Q: How can a nanobody grip a patch of helix and strand that mixes oily side chains with charged ones? The target is a gammaproteobacterial acylphosphatase.

Target sequence: MKVCGLRVVGCVQGVGFRLATQDKARALGVLGWVRNLADGSVEVRARGPSQSVDQLIAWLWQGPPTAKVHAVQETDSAGDDYSGREAFVIR

Starting binder: QLQLVESGGGLVQAGGSLRLSCTASGSIKVGGWFRQGPGKEREFVAYIRTDSGFTYYADSVKGRFTISRDNAKNTLYLQMNSLKSEDTAVYYCAATSSPRVNLTVWGKGTRVTVSS

This is the structural model for those sequences.
Amino acid sequence: MKVCGLRVVGCVQGVGFRLATQDKARALGVLGWVRNLADGSVEVRARGPSQSVDQLIAWLWQGPPTAKVHAVQETDSAGDDYSGREAFVIR
Amino acid sequence: QLQLVESGGGLVQAGGSLRLSCTASGSIKVGGWFRQGPGKEREFVAYIRTDSGFTYYADSVKGRFTISRDNAKNTLYLQMNSLKSEDTAVYYCAATSSPRVNLTVWGKGTRVTVSS
């Protein structure tokens, strides 16, 4: 099992990024959430099998067709609440 | 401090092949190739984790391009087959020696021109 926080930087809001991330994560069996941040980036929290989380991370570099991803950065996920969640959600 | 040098770019006819190399000054844990075409923003091409050999490709190159590594030489490769005019771009290698996924080090790029 792998747990990580990620920040996606680029032209990534208003392009369907959160919905596409949710769809991809659910297809991979990855739990967690995605949200827009005020600075224009997208924040992702992911928990699941290491191979599935690695596939999600690689996909984030691509994103949906209308996105322009400049960077995917690993962030500190300590203290994030994953309890009571059984599926990947948009926040 | 990790340093990356790309090589192997040049002029090639459509349908042809090229192999790009990216030589690092130290070990690579995560690496990738990106490209920037004329008048376009930089876009993702391929991704590799060097410990497991896990790879991932942009849809536009899947089936035509292959990323690989030679860990003994601290080198990444991009084999580009069935080249098209839309593959014309400056190709950049990016990498990190960290177990994190942050691609913090970038090369200066190597130019690929595909002519019809």

A: It must cover nonpolar surface while leaving polar groups either partnered or in water. The structures and outcomes here are computed, so experiments might disagree. Numbering is sequential along each chain, and residues are the binder's unless marked as the target's.

Q: Pro99 has no steady target contact. How would serine in its place change the interaction?

A: It likely wouldn't. Ser99 only grazes target Glu74, while Arg100 meets the like-charged target Lys2 and Val101 meets target Val72. The starting design remains the incumbent, the best so far.

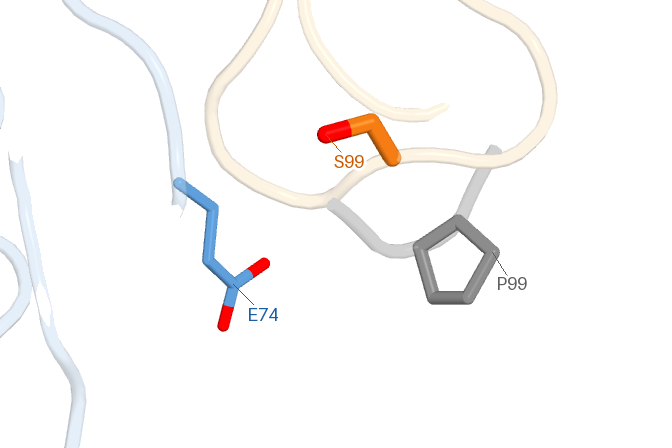
Serine in place of Pro99 near target Glu74, with the old side chain gray, the new orange and target residues blue. The close-ups each come from a single predicted structure, whose polar contacts are dashed; a bond that most other predictions lack is treated as absent in the text.

Q: Phe54 rests on target Asp54, Gln55 and Ala58, and Leu103 on target Trp61. Are methionine in place of Phe54 and threonine in place of Leu103 likely to strengthen binding?

A: Yes, likely, and this becomes the incumbent. Met54 touches only target Asp54, and Thr103 nothing steadily. However, the pose shifts: Glu41 and Arg49 form salt bridges with target Lys68 and Glu74 respectively, and Pro99 hydrogen-bonds to the latter, backbone to backbone. These gains may outweigh the lost contacts.

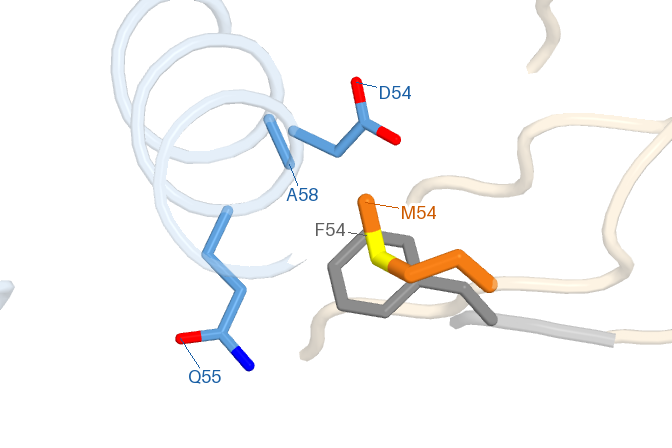
Methionine in place of Phe54, near target Asp54, Gln55 and Ala58.

Q: Tyr47 lies against target Ala58 and Trp61. With tryptophan in its place, is binding kept, gained or lost?

A: A large loss is predicted. No reliable pose emerges; perhaps the larger ring doesn't fit.

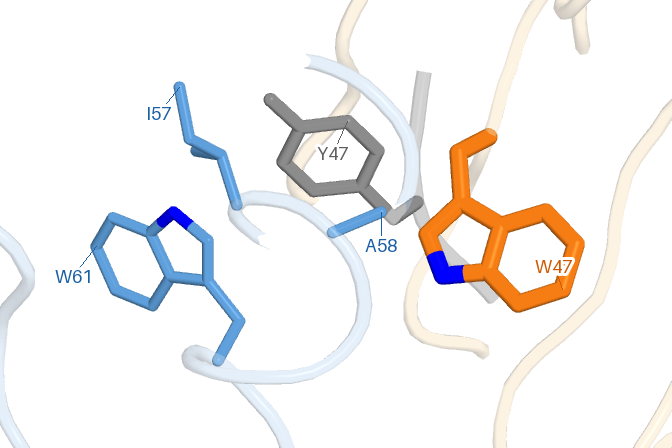
Tryptophan in place of Tyr47, near target Ile57, Ala58 and Trp61.

Q: Thr104 touches target Trp61 and Ala71. Does phenylalanine in its place weaken or strengthen the grip?

A: It greatly weakens the predicted grip. Phe104 keeps only target Trp61, while Glu41 loses its salt bridge and Trp106 a hydrogen bond to target His70. The ring may push these partners apart.

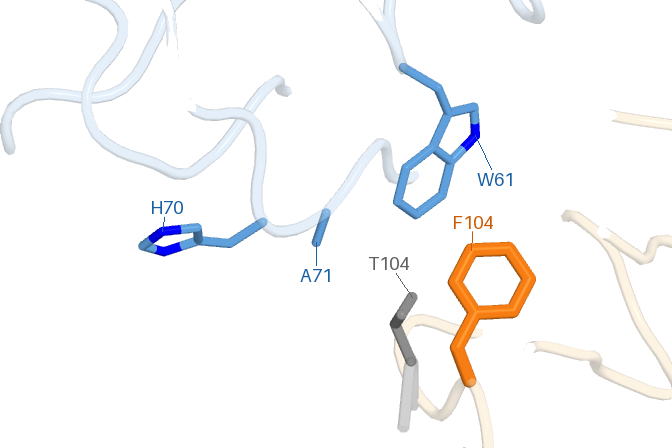
Phenylalanine in place of Thr104, near target Trp61, His70 and Ala71.

Q: Would leucine in place of Tyr47, over target Ala58 and Trp61, be worth keeping?

A: No, predicted binding declines steeply, with no dependable pose. Since tryptophan also fares badly, this spot may need tyrosine's particular shape or its hydroxyl.

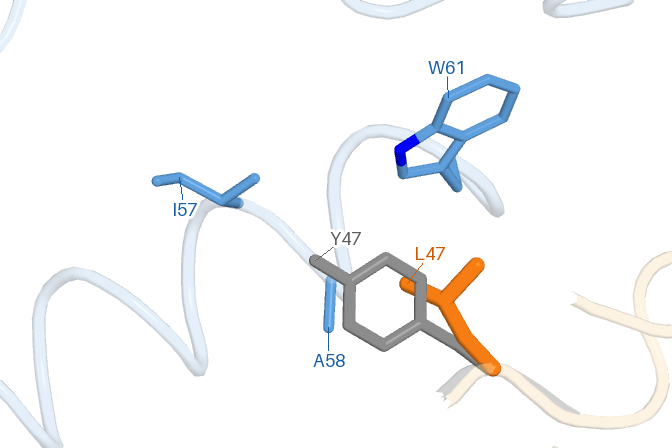
Leucine in place of Tyr47, near target Ile57, Ala58 and Trp61.

Q: Met54 touches target Asp54. What's the outcome of phenylalanine in its place?

A: A predicted improvement, and a new incumbent. The ring also reaches target Gln55, perhaps covering the helix better. Val30 meets target Trp61, and Thr104 hydrogen-bonds to the backbone of target His70. Only Thr103 now differs from the start, so that change helps by itself.

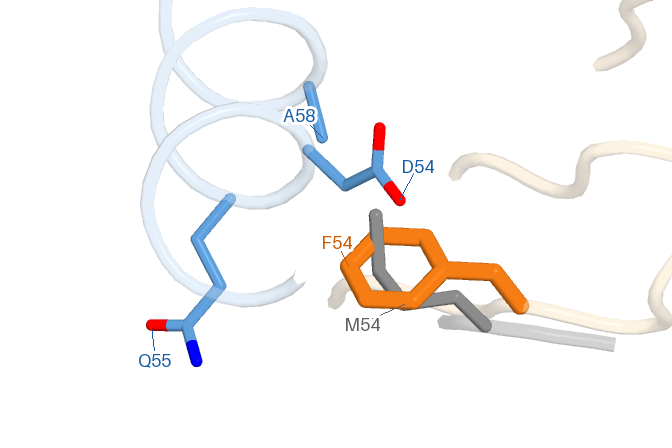
Phenylalanine in place of Met54, near target Asp54, Gln55 and Ala58.

Q: Pro99 touches target Glu74 and bonds to its backbone; Val101 grazes target Val72 and Gln73. How would serine in place of Pro99 and proline in place of Val101 change the interaction?

A: They are predicted to strengthen it, and both are carried forward. Neither touches the target steadily, but Lys29 gains a salt bridge to target Glu74, Phe34 meets target Trp61, and Thr104 meets target Ala71. Some contacts go, including Tyr56's hydrogen bond to target Lys24. Relocating a rigid proline may reshape the loop favorably.

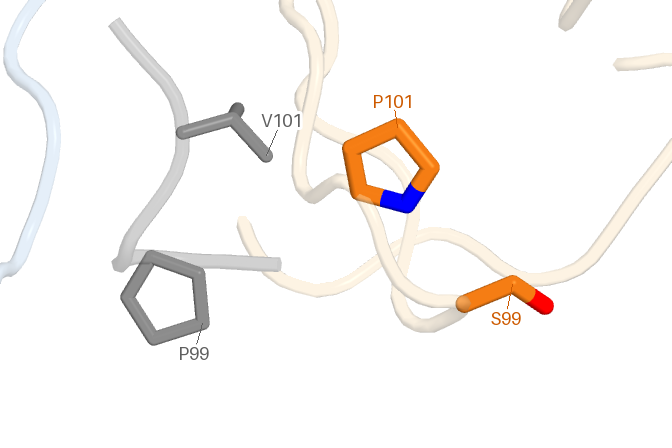
Serine in place of Pro99 and proline in place of Val101.

Q: Arg49 pairs with target Glu74 near target Lys2, and Phe54 covers target Asp54 and Gln55. Are threonine in place of Arg49 and proline in place of Phe54 likely to strengthen binding?

A: No, they probably weaken it greatly, and the pose is uncertain. Losing the charge, losing the ring or constraining the backbone could each be responsible.

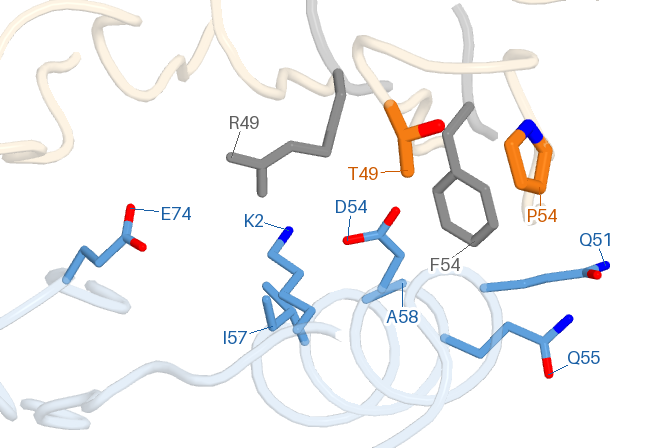
Threonine in place of Arg49 and proline in place of Phe54, near target Lys2, Asp54, Gln55 and Glu74.

Q: Thr96 grazes target Trp61, and Ser99 has no steady partner. With methionine in place of Thr96 and asparagine in place of Ser99, is binding kept, gained or lost?

A: Much is likely lost. Met96 brushes target Trp61, Val72 and Gln73, and Asn99 stays unengaged. The contacts don't explain the drop.

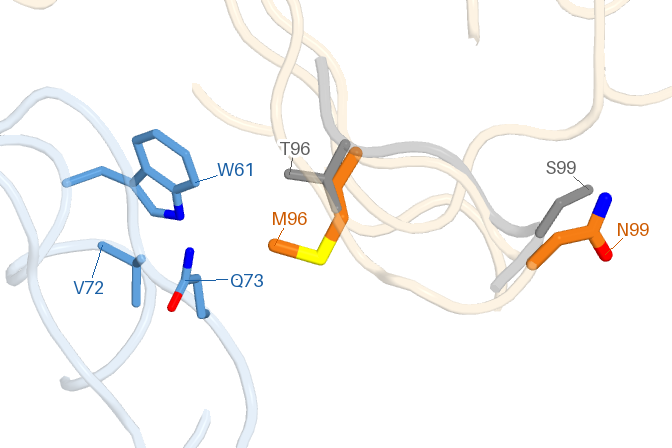
Methionine in place of Thr96 and asparagine in place of Ser99, near target Trp61, Val72 and Gln73.

Q: Arg49 bridges to target Glu74, while Ser98 has no lasting contact. Do asparagine in place of Arg49 and arginine in place of Ser98 weaken or strengthen the grip?

A: They sharply weaken the modelled grip. Asn49 merely skims target Asp54, and Arg98 finds no partner. The missing salt bridge is a plausible cause, though neither change is isolated.

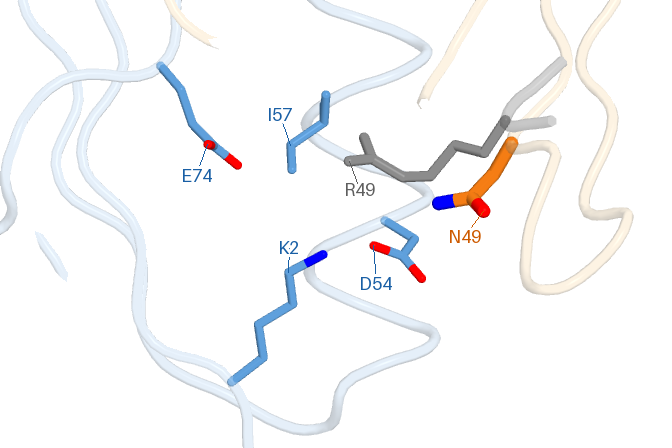
Asparagine in place of Arg49, near target Lys2, Asp54 and Glu74.

Q: Lys29 pairs with target Glu74, and Tyr56 lies on target Ala58 and Trp59. Would tyrosine in place of Lys29 and leucine in place of Tyr56 be worth keeping?

A: No, expected binding falls heavily, without a trustworthy pose. Removing either the charge or the ring on the helix could account for it.

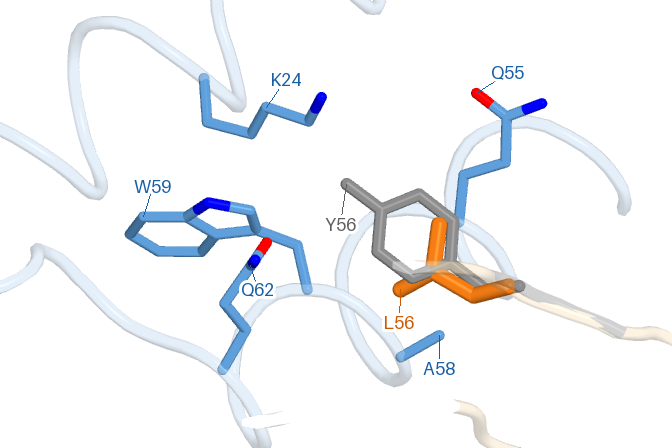
Leucine in place of Tyr56, near target Ala58 and Trp59.

Q: Phe54 covers target Asp54 and Gln55, and Tyr56 target Ala58 and Trp59. What's the outcome of serine in place of Phe54 and isoleucine in place of Tyr56?

A: A large predicted reduction, with no clear pose. The smaller side chains probably cannot cover the helix as two rings do.

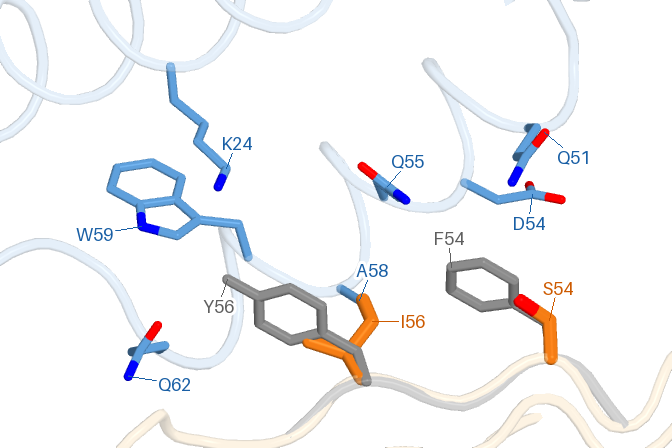
Serine in place of Phe54 and isoleucine in place of Tyr56, near target Asp54, Gln55, Ala58 and Trp59.

Q: How would asparagine in place of Lys29, a partner of target Glu74, change the interaction?

A: It would likely weaken it greatly. Short, neutral Asn29 hardly reaches that glutamate. Trp106 also loses its hydrogen bonds to target His70, and Thr104 leaves target Ala71. This single change suggests that the salt bridge helps seat the binder along the strand.

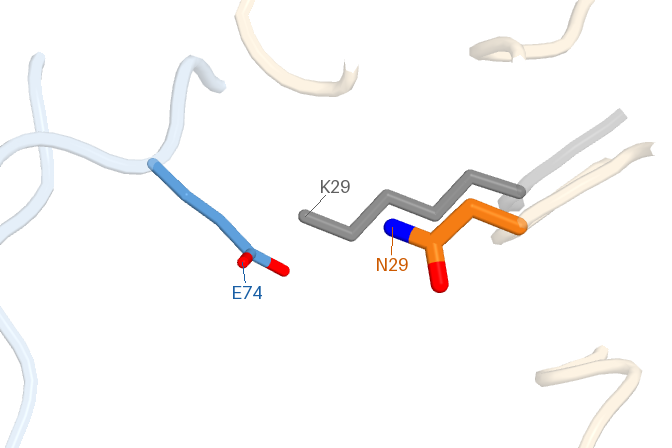
Asparagine in place of Lys29, near target Glu74.

Q: Val30 grazes target Trp61 and Glu74; Tyr56 covers target Ala58 and Trp59. Are leucine in place of Val30 and alanine in place of Tyr56 likely to strengthen binding?

A: No, they probably weaken it severely, leaving no reliable pose. Alanine may leave a gap, or leucine may crowd the interface.

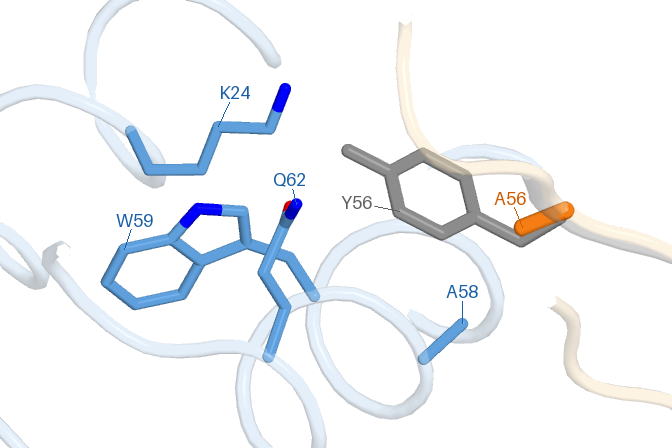
Alanine in place of Tyr56, near target Ala58 and Trp59.

Q: From those same contacts, do tyrosine in place of Val30 and phenylalanine in place of Tyr56 keep, gain or lose binding?

A: A large loss is expected. Yet Phe56 retains both contacts, and Tyr30 presses against target Ile57, Trp61 and Glu74, hydrogen-bonding to the last. These contacts leave the loss unexplained.

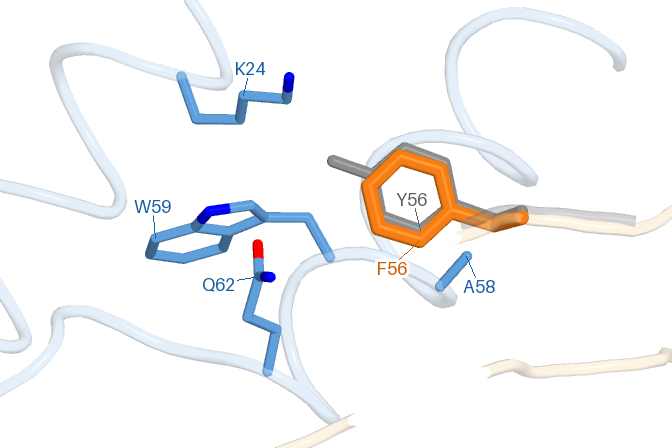
Phenylalanine in place of Tyr56, near target Ala58 and Trp59.

Q: Lys29 pairs with target Glu74, and Phe54 touches target Asp54 and Gln55. Do histidine in place of Lys29 and tyrosine in place of Phe54 weaken or strengthen the grip?

A: The predicted grip is far weaker, and the pose unresolved. Mostly neutral histidine probably cannot sustain the salt bridge, though the added hydroxyl may also matter.

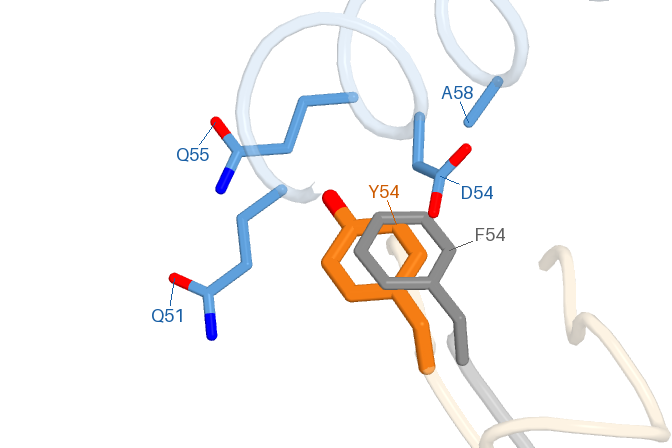
Tyrosine in place of Phe54, near target Asp54, Gln55 and Ala58.

Q: Would glutamate in place of Thr96, which skims target Trp61, be worth keeping?

A: No, predicted binding declines. Glu96 brushes target Trp61 and Val72, and Asn102 gains a backbone hydrogen bond to target Gln73. An unpaired charge beside nonpolar groups may cost more than that bond returns.

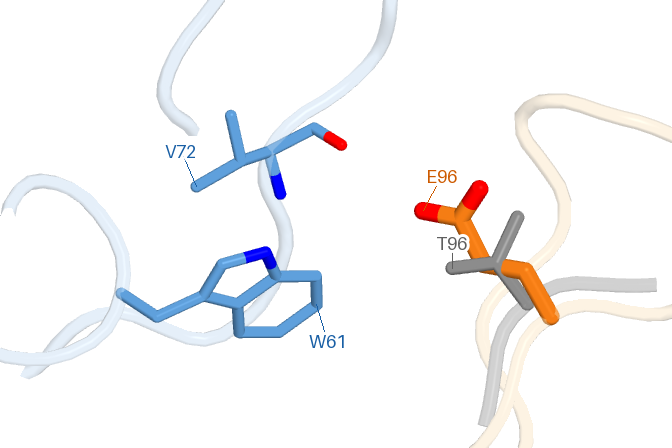
Glutamate in place of Thr96, near target Trp61 and Val72.

Q: Tyr47 rests on target Ala58 and Trp61, and Thr96 grazes the latter. What's the outcome of glutamate in place of Tyr47 and tryptophan in place of Thr96?

A: A large computed reduction, with no convincing pose. Charge on a nonpolar patch and added bulk could both contribute.

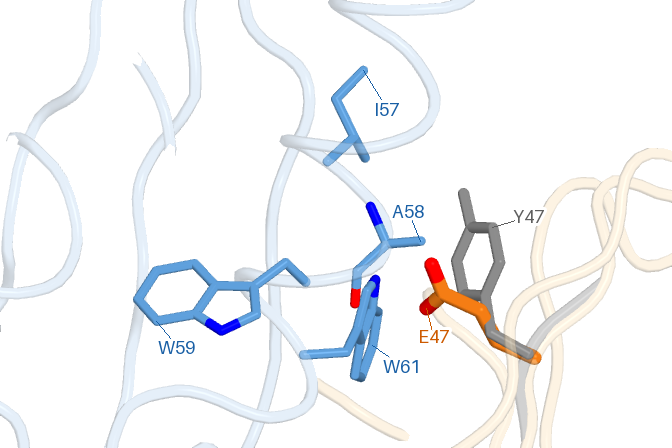
Glutamate in place of Tyr47, near target Ala58 and Trp61.

Q: Which design comes out best?

A: The incumbent, with serine in place of Pro99, proline in place of Val101 and threonine in place of Leu103. It has a confidently modelled interface and is predicted to bind far better than the start.

Its sequence: QLQLVESGGGLVQAGGSLRLSCTASGSIKVGGWFRQGPGKEREFVAYIRTDSGFTYYADSVKGRFTISRDNAKNTLYLQMNSLKSEDTAVYYCAATSSSRPNTTVWGKGTRVTVSS

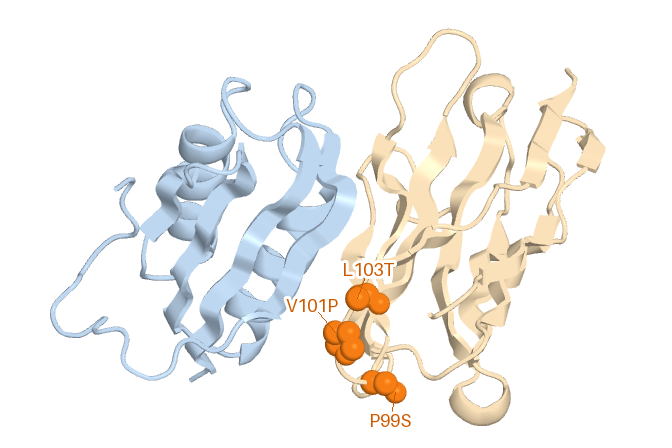
The final complex, with the target pale blue, the binder pale orange and side chains that differ from the start as orange spheres.

Q: What does this target want from a binder?

A: The predictions favor aromatic rings along its helix: Phe34, Phe44 and Tyr47 around target Trp61, Phe54 on target Asp54 and Gln55, and Tyr56 on target Ala58 and Trp59. Along the strand they favor complementary charges, with Lys29 and Arg49 at target Glu74 and Glu41 at target Lys68, plus compact Thr104 at target Ala71 and Trp106 hydrogen-bonding to target His70. The favored loop changes seem to act indirectly, by positioning other residues.

They disfavor replacing Tyr47, neutralizing Lys29, or putting bulk at 104 or a negative charge at 96. Every variant altering Tyr56 or Arg49 also fares poorly, though always alongside another change.